# Reading a nanobody interface on a GIY-YIG nuclease

An isoleucine on one of the target's helices lies beneath the CDR2 loop of the starting nanobody, in a largely nonpolar patch bordered by a histidine and an aspartate. The target is a GIY-YIG nuclease family protein from Pseudomonadota. All structures and binding effects here are computed predictions, not measurements.

Target sequence: MTSETPGPKRTDGWVYVLSNPAWPGYVKVGSSLDARDRLRSYQTSSPFRDYTLECLVQVPDRRGFERSLHTALEGHRVGHTEWFRVHPQDVRNILNDMNKELP

Starting nanobody: QVQLQESGGGLVQPGGSLRLSCAASGSIKHLLKIGWYRQAPGKQREQVATIVGRSTAFYADSVKGRFTISRDNAKNTVYLQMNSLKPEDTAVYYCNALELLRDLDVEDSWGQGTQVTVSS

The two are predicted to dock like this:
């Protein structure tokens, strides 16, 4: 709500889901103000530039949306990371369902 | 806040079957997640079977192929069909629901639990 009046907080942005063929059946769920920049950062950390952007949604509250998705997937979290043992198609379906429930 | 009531637990022999029910006080159609956890004595509560979003189901590896989660949105009820029961399935089974609120907070609700005992 502050796009026209500069302020200290930006709440809108993207929730993204990444995969890598090195780890089939796992995804990373994160949020960012700039999803393309975030993917580029991941690609520089791989010798094969092989991260795949599986899902991307623009939402008014990126951190809230990310938290809700993390909570829904908590039983599948890998350790204390932002990686989850779920297939990309399942997360795409869940993310689409969540997006339909929001105004 | 949704209220949850489990039923269907009991004593059963190995190889037997039970069907657990979880009746909700309100609509379950739009819940973020609904499903079943269990806790055996001295162990941490663990996820057994859940539906996330409209229809995406997850199962613990230890129950895949033996347990089936389903729901009836018209009756606001979720079920856990448990087949080929083993002694290690002995636990208190809890129904759990996550409601996504307008402010993107998640409201967590739990039933009181129902005991399942698998013993000769």
């Amino acid at each position: 709500m502050t796009s026209e009046t500069p302020g200290p907080k930006r709440t809108d942005g993207w929730v993204y889901v990444l995969s890598n063929p090195a780890w089939p059946g796992y995804v990373k769920v994160g949020s960012s103000l700039d999803a393309r920049d975030r993917l580029r950062s991941y690609q520089t950390s791989s010798p094969f530039r092989d991260y795949t952007l599986e899902c991307l949604v623009q939402v008014p509250d990126r951190r809230g949306f990310e938290r809700s998705l993390h909570t829904a997937l908590e039983g599948h979290r890998v350790g204390h990371t932002e990686w989850f043992r779920v297939h990309p198609q399942d997360v795409r379906n869940i993310l689409n369902d969540m997006n339909k429930e929001l105004p | 806040q949704v209220q949850l009531q489990e039923s269907g637990g009991g004593l059963v022999q190995p190889g037997g079957s039970l069907r657990l029910s979880c009746a909700a006080s309100g609509s379950i159609k739009h819940l973020l997640k609904i499903g079943w956890y269990r806790q055996a004595p001295g162990k941490q509560r663990e996820q057994v079977a859940t539906i996330v979003g409209r229809s995406t189901a997850f199962y613990a590896d230890s129950v895949k192929g033996r347990f089936t989660i389903s729901r009836d949105n018209a009756k606001n009820t979720v079920y856990l069909q448990m087949n080929s029961l083993k002694p290690e399935d002995t636990a208190v089974y809890y129904c759990n629901a996550l409601e996504l609120l307008r402010d993107l907070d998640v409201e967590d609700s739990w039933g009181q639990g129902t005991q399942v005992t698998v013993s000769s």

Numbering runs sequentially along each chain, without an antibody scheme. Mutations are always in the binder, and each variant is built on and compared with the reference, the best design so far.

## 1. L98R

Problem: How does L98R, in CDR3, affect recognition of the target?

Solution: Predicted recognition suffers badly. Leu98 rests against the target's Thr71, whereas the arginine variant has no reliable docking position. A long, charged side chain probably fits this contact poorly.

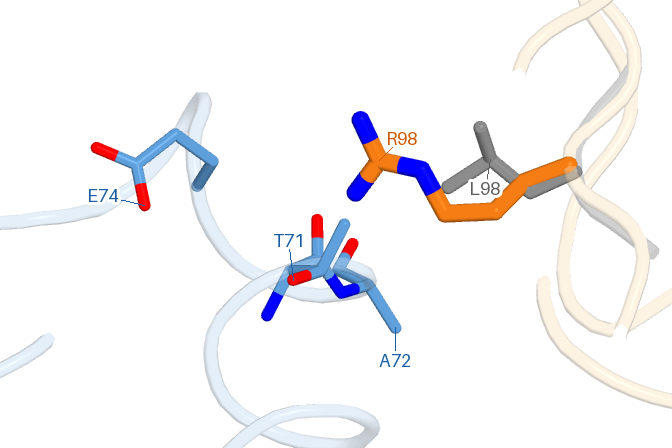
L98R overlaid on the earlier pose, with the old side chain gray, the new one orange and target Thr71, Ala72 and Glu74 blue. Throughout, dashed lines are the polar contacts of just the one model drawn; the text follows the consensus of the predictions, so the two can differ.

## 2. F58Y

Problem: True or false: the CDR2 variant F58Y binds less tightly than the reference.

Solution: True, and by a wide predicted margin. Phe58 nestles among the target's Leu73, His76, Val86, Asp90 and Ile94. Tyrosine adds only a hydroxyl, yet the modelled complex becomes uncertain, suggesting that this mostly greasy patch lacks room or a partner for that group.

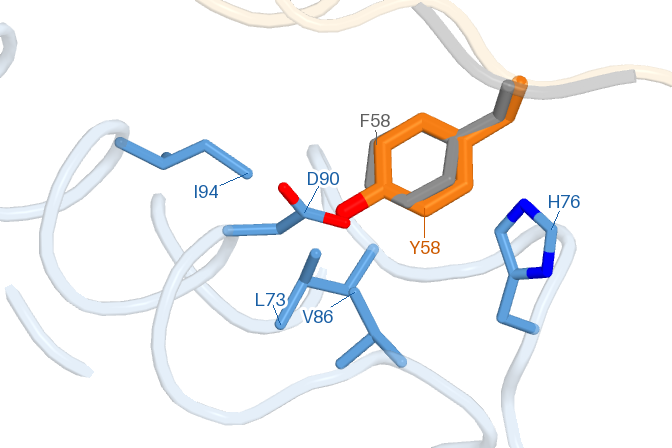
F58Y among target Leu73, His76, Val86, Asp90 and Ile94.

## 3. R54H, T56H and F58N

Problem: Rank the CDR2 variant R54H/T56H/F58N against the reference: which binds more strongly?

Solution: The reference, by far, in the prediction. Its Arg54 meets the target's Asp97 and forms a salt bridge with Glu101, while Thr56 touches the target's Asp90 and Ile94. The variant finds no dependable placement. Losing the Phe58 ring is a plausible cause, but the mutations cannot be separated.

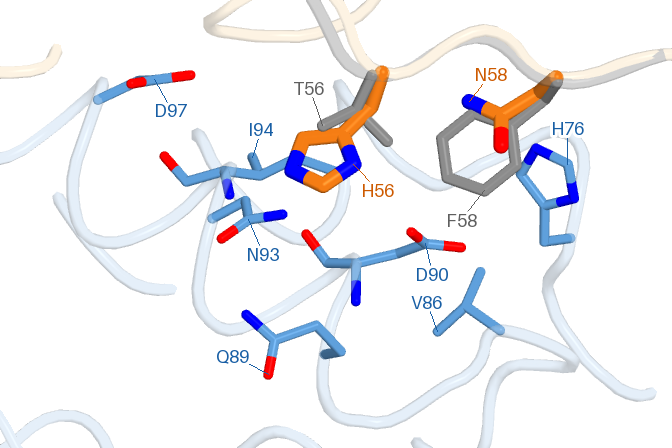
F58N and T56H overlaid on the earlier pose, near target His76, Val86, Asp90 and Ile94.

## 4. V52Q

Problem: Can you tell me whether V52Q, in CDR2, improves or worsens binding?

Solution: It is predicted to worsen it greatly. Val52 makes a nonpolar contact with the target's Ile94, and glutamine leaves the binder's position unresolved. A longer, polar side chain is probably hard to bury here.

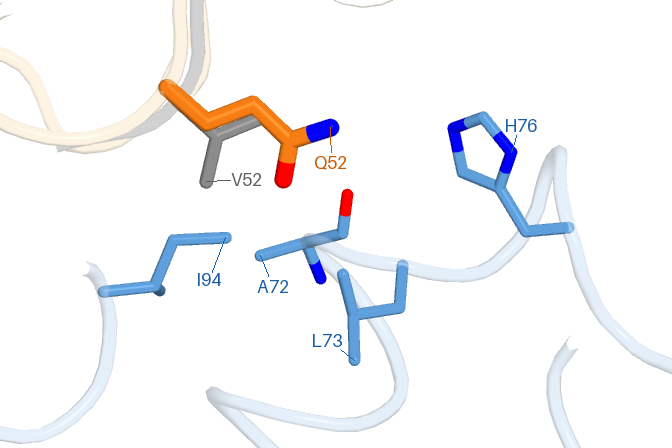
V52Q overlaid on the earlier pose, near target Ala72, Leu73, His76 and Ile94.

## 5. A57I, D103N and L104G

Problem: What do A57I in CDR2 and D103N and L104G in CDR3 together do to recognition?

Solution: Predicted recognition improves, and this variant becomes the reference. Position 57 has no lasting target contact either way. Asn103 now grazes the target's Asp61, and removing a negative charge nearby may help. Gly104 gives up leucine's contacts with target Asp61, Gly64 and Leu102 but keeps the backbone hydrogen bond to Ser68.

Elsewhere, binder Leu32 reaches target Ser68, and binder Lys33 hydrogen-bonds to the target's Ala72 backbone. No single mutation can claim the gain.

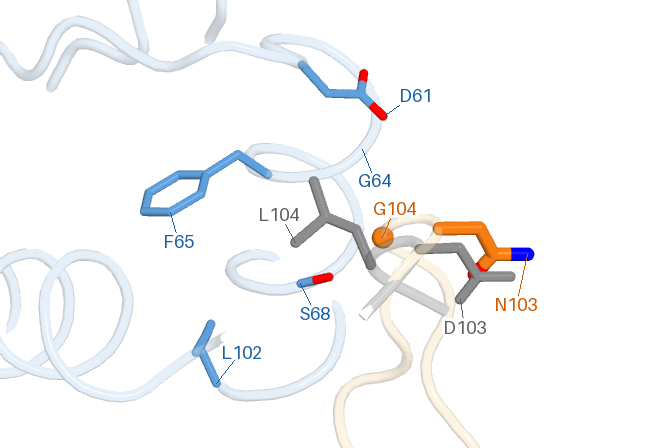
L104G and D103N near target Asp61, Gly64, Ser68 and Leu102.

## 6. T56M

Problem: True or false: the CDR2 variant T56M binds less tightly than the reference.

Solution: True; computed binding is much weaker. Methionine extends threonine's contacts with target Asp90 and Ile94 to Leu73, His76 and Val86, the patch Phe58 occupies in the reference. The binder shifts, gaining some contacts but losing the hydrogen bonds from its Gln47 to target His76 and its Lys33 to target Ala72. The larger side chain seems to crowd a good fit.

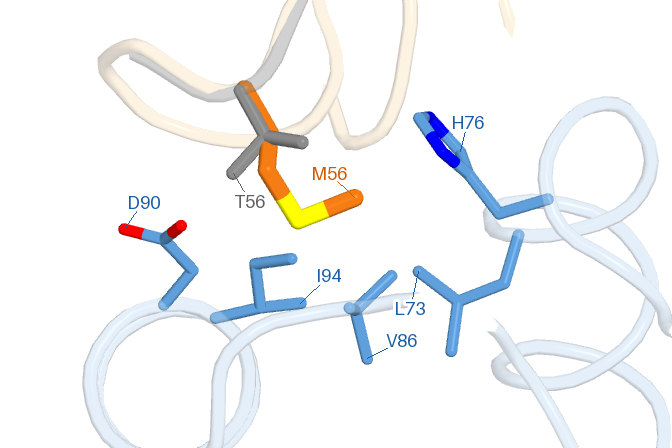
T56M, with the old binder overlaid on the new pose, near target Leu73, His76, Val86, Asp90 and Ile94.

## 7. R54G

Problem: Which binds more strongly, the CDR2 variant R54G or the reference?

Solution: The reference is predicted to be stronger. Glycine keeps the backbone hydrogen bond to the target's Asp97 but loses arginine's side-chain contact with it. A positive charge probably suits this acidic edge, and glycine may also loosen the loop.

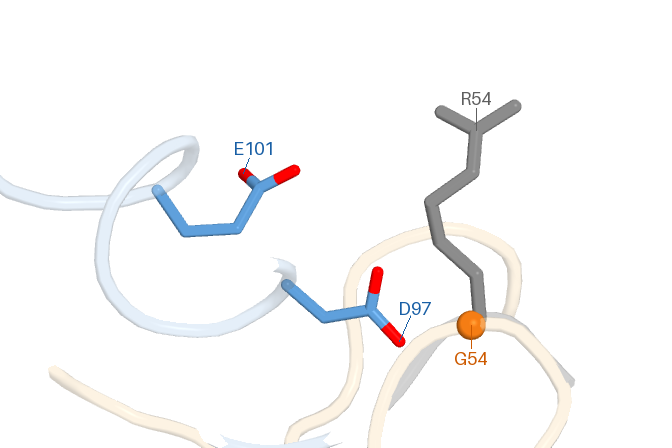
R54G beside target Asp97 and Glu101.

## 8. F58P, G104S and D105L

Problem: Does combining F58P in CDR2 with G104S and D105L in CDR3 improve or worsen binding?

Solution: It worsens predicted binding sharply, leaving no trustworthy arrangement of the complex. The variant removes the Phe58 ring and Asp105's salt bridge to target Arg67, and alters the residue hydrogen-bonded to target Ser68. Any of these could contribute.

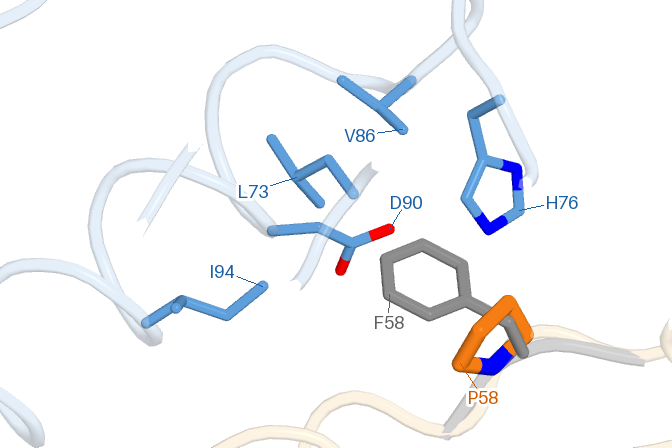
F58P overlaid on the earlier pose, among target Leu73, His76, Val86, Asp90 and Ile94.

## 9. V106L

Problem: Could you help me understand how V106L, in CDR3, affects recognition?

Solution: Predicted recognition is essentially the same, so the reference stays. Leucine, like valine, lies against the target's Ser68 and Thr71. The binder's Gly104 hydrogen bond and Asp105 salt bridge disappear without evident cost, suggesting neither is essential.

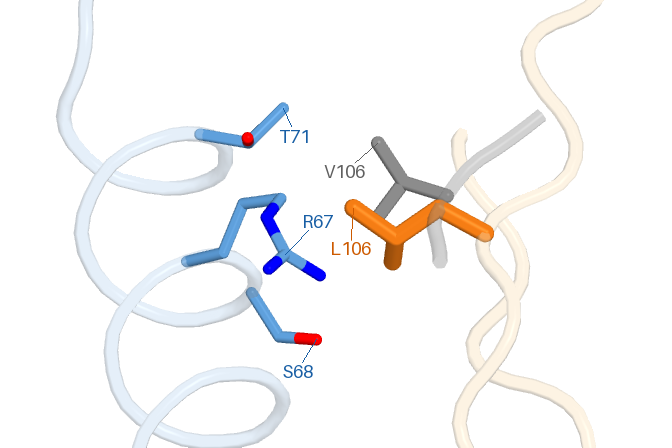
V106L beside target Arg67, Ser68 and Thr71.

## 10. K33W, R54H and N103S

Problem: True or false: K33W/R54H/N103S, spanning all three CDRs, binds less tightly than the reference.

Solution: True; the predicted loss is large, and the docking becomes doubtful. The mutations replace Lys33, which bonds to the target's Ala72 backbone, Arg54 beside target Asp97, and Asn103, which only brushes target Asp61. This variant alone cannot apportion the blame.

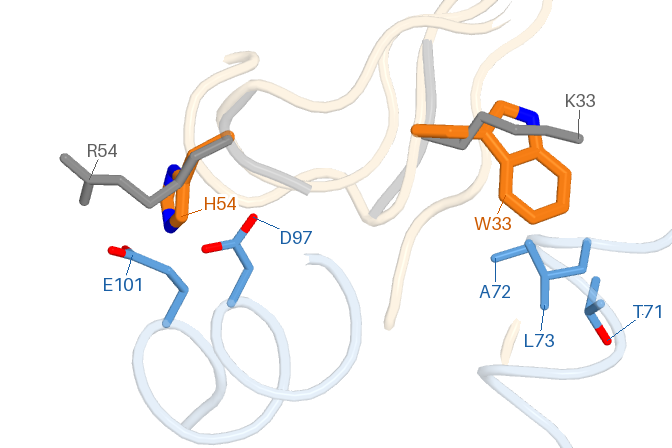
K33W and R54H overlaid on the earlier pose, near target Thr71, Ala72, Asp97 and Glu101.

## 11. K33R

Problem: Rank K33R, in CDR1, against the reference: which binds more strongly?

Solution: The variant is predicted to be stronger and becomes the reference. Lysine hydrogen-bonds to the backbone of target Ala72; arginine reaches that of Thr71 too. Its broad guanidinium group likely suits these neighbouring carbonyls near the helix end. Binder Leu98 also gains contact with target Ala72.

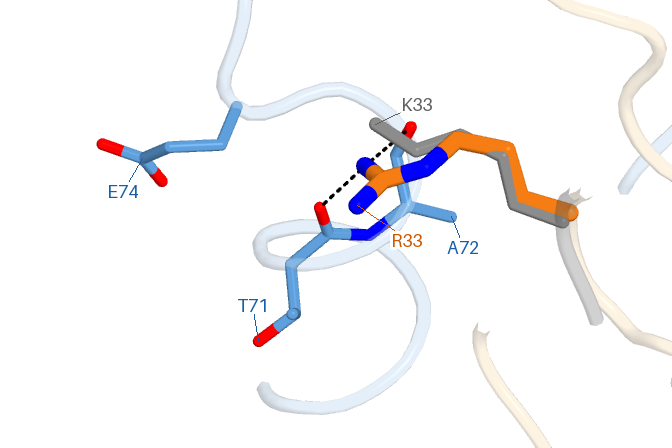
K33R near target Thr71, Ala72 and Glu74.

## 12. L98A, R102K and V106P

Problem: Can you tell me whether L98A, R102K and V106P, all in CDR3, improve or worsen binding?

Solution: Together they worsen modelled binding. Ala98 only skims target Thr71 and loses Ala72, Lys102 lacks arginine's contact with target Pro103, and Pro106 keeps target Thr71 but loses Ser68. Neighbouring contacts rearrange, apparently without compensating for this thinner coverage.

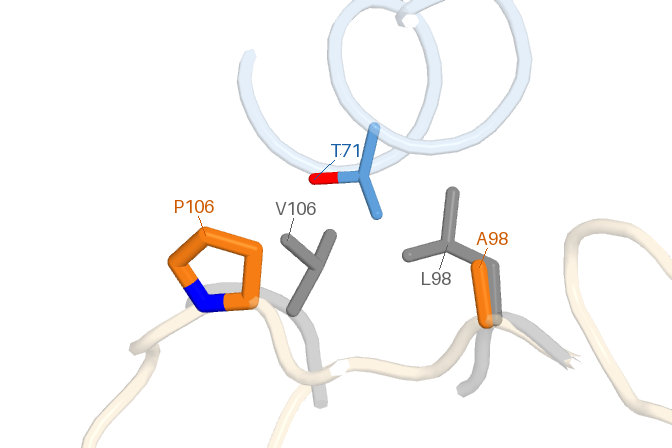
V106P and L98A, with the old binder overlaid on the new pose, beside target Thr71.

## 13. R33N

Problem: What effect does R33N, in CDR1, have on recognition?

Solution: Predicted recognition falls steeply, and no convincing binding mode emerges. Asparagine can donate hydrogen bonds, but it is uncharged and probably too short to replace arginine at the backbone of target Thr71 and Ala72.

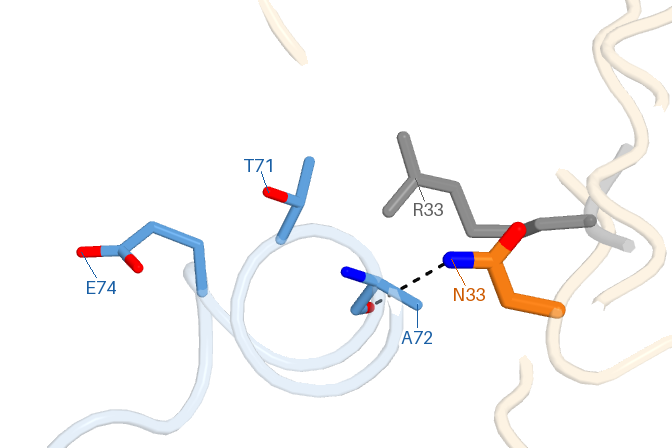
R33N near target Thr71, Ala72 and Glu74.

## 14. R33W

Problem: True or false: the CDR1 variant R33W binds less tightly than the reference.

Solution: True, far less tightly in the model, which cannot settle on a placement. Tryptophan's rigid ring seems unable to reproduce arginine's bonds to target Thr71 and Ala72. Across the substitutions here, a long, flexible, positive donor appears preferred.

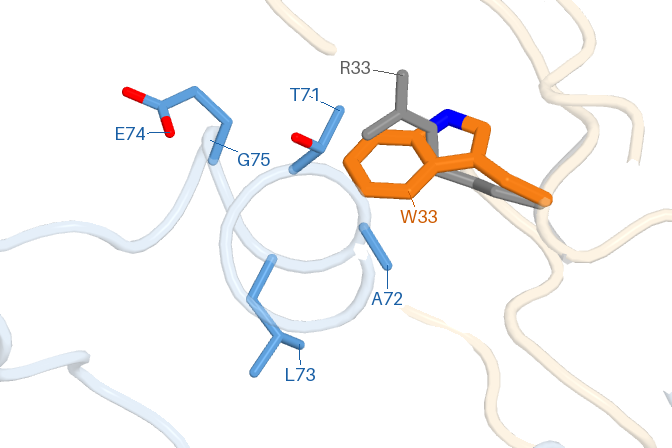
R33W overlaid on the earlier pose, near target Thr71, Ala72 and Glu74.

## 15. L100Y, L101F and V106F

Problem: Which binds more strongly, the CDR3 variant L100Y/L101F/V106F or the reference?

Solution: The reference, by a large computed margin. Tyr100 presses against target Phe65, Ser68 and Leu102, where leucine made only light contacts. Phe101 newly grazes target Pro103, and Phe106 adds target Arg67 to valine's partners. The binder's Gly104 hydrogen bond is lost, but the contacts do not explain so large a drop.

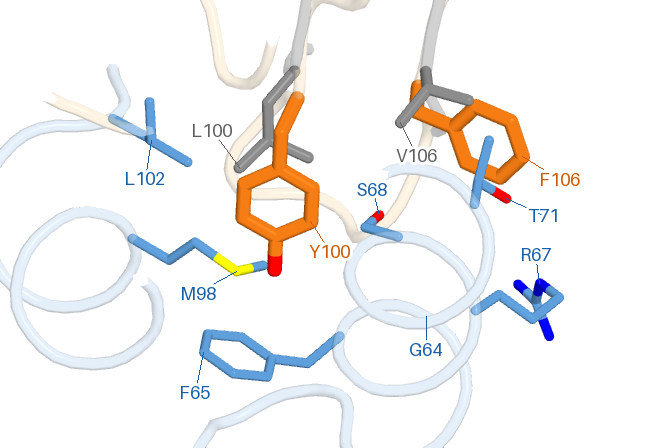
L100Y and V106F near target Phe65, Arg67, Ser68, Thr71 and Leu102.

## 16. G104Y

Problem: Does G104Y, in CDR3, improve or worsen binding?

Solution: It improves predicted binding, giving a new reference. Glycine's backbone hydrogen bond to target Ser68 gives way to a ring lying against target Pro60, Asp61, Gly64, Phe65 and Leu102. The target's glycine probably leaves room for a flat aromatic group. Binder Leu98 loses its contact with target Ala72.

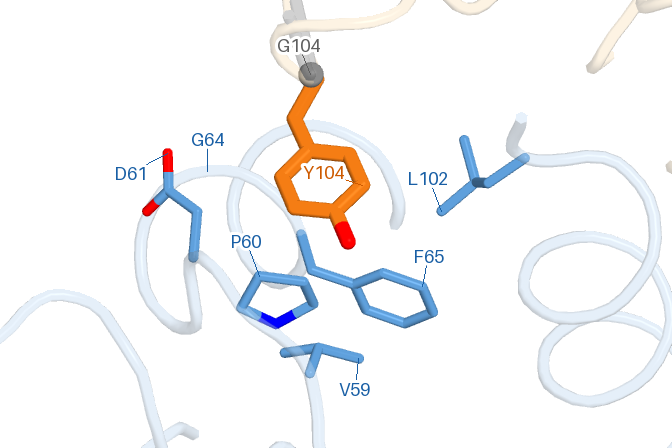
G104Y among target Pro60, Asp61, Gly64, Phe65 and Leu102.

## 17. K29A

Problem: How does K29A, in CDR1, affect recognition?

Solution: Predicted recognition is about the same, and the reference is kept. Neither side chain touches the target consistently, which likely explains the tolerance. Binder Arg54 gains a salt bridge to target Asp97, while binder Arg102 leaves target Pro103.

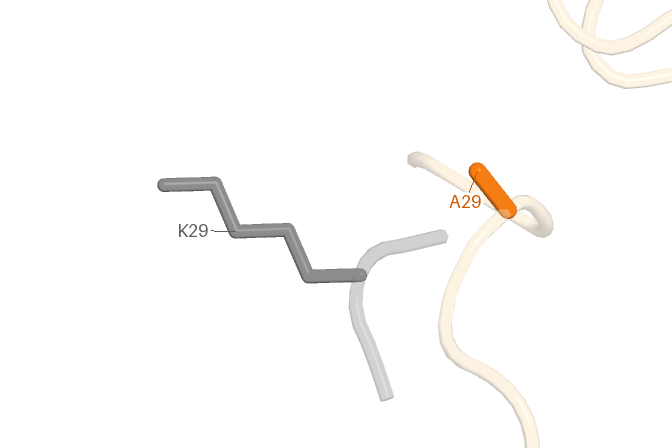
K29A, with the old binder overlaid on the new pose and no target residue close enough to draw.

## 18. V106I

Problem: True or false: the CDR3 variant V106I binds less tightly than the reference.

Solution: False; predicted binding is roughly equal, so valine stays. Isoleucine meets the same target residues, Ser68 and Thr71. As with leucine, the extra carbon seems to add nothing useful.

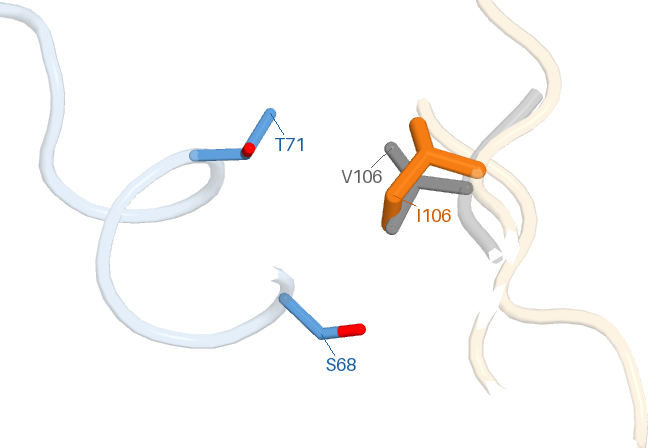
V106I beside target Ser68 and Thr71.

## What this target wants from a binder

The best design is variant 16, which carries K33R, A57I, D103N and L104Y relative to the start. It is predicted to bind far better than the starting nanobody, with a confidently modelled interface.

Final nanobody: QVQLQESGGGLVQPGGSLRLSCAASGSIKHLLRIGWYRQAPGKQREQVATIVGRSTIFYADSVKGRFTISRDNAKNTVYLQMNSLKPEDTAVYYCNALELLRNYDVEDSWGQGTQVTVSS

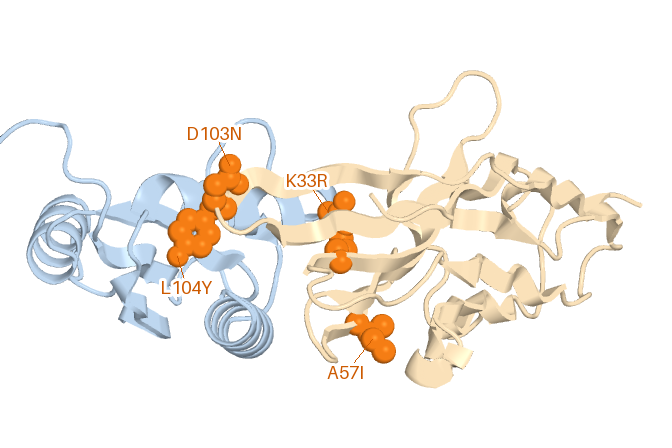
The final complex, with the target pale blue, the binder pale orange and side chains that differ from the start as orange spheres.

Around the target's Ile94, the predictions favor a snug CDR2: phenylalanine at 58, with compact valine at 52 and threonine at 56. They favor arginine at 54 beside the target's Asp97 and Glu101, and at 33 to bond with the target's Thr71 and Ala72 backbone.

In CDR3, they favor tyrosine at 104 over the target's Gly64 and Phe65, leucine at 98 against its Thr71, and valine, leucine or isoleucine at 106.

The predictions argue against a hydroxyl on the ring at 58, glutamine at 52, methionine at 56, glycine at 54, arginine at 98, and asparagine or tryptophan at 33. They also discourage enlarging 100, 101 and 106 together, since more contact does not reliably mean better predicted binding.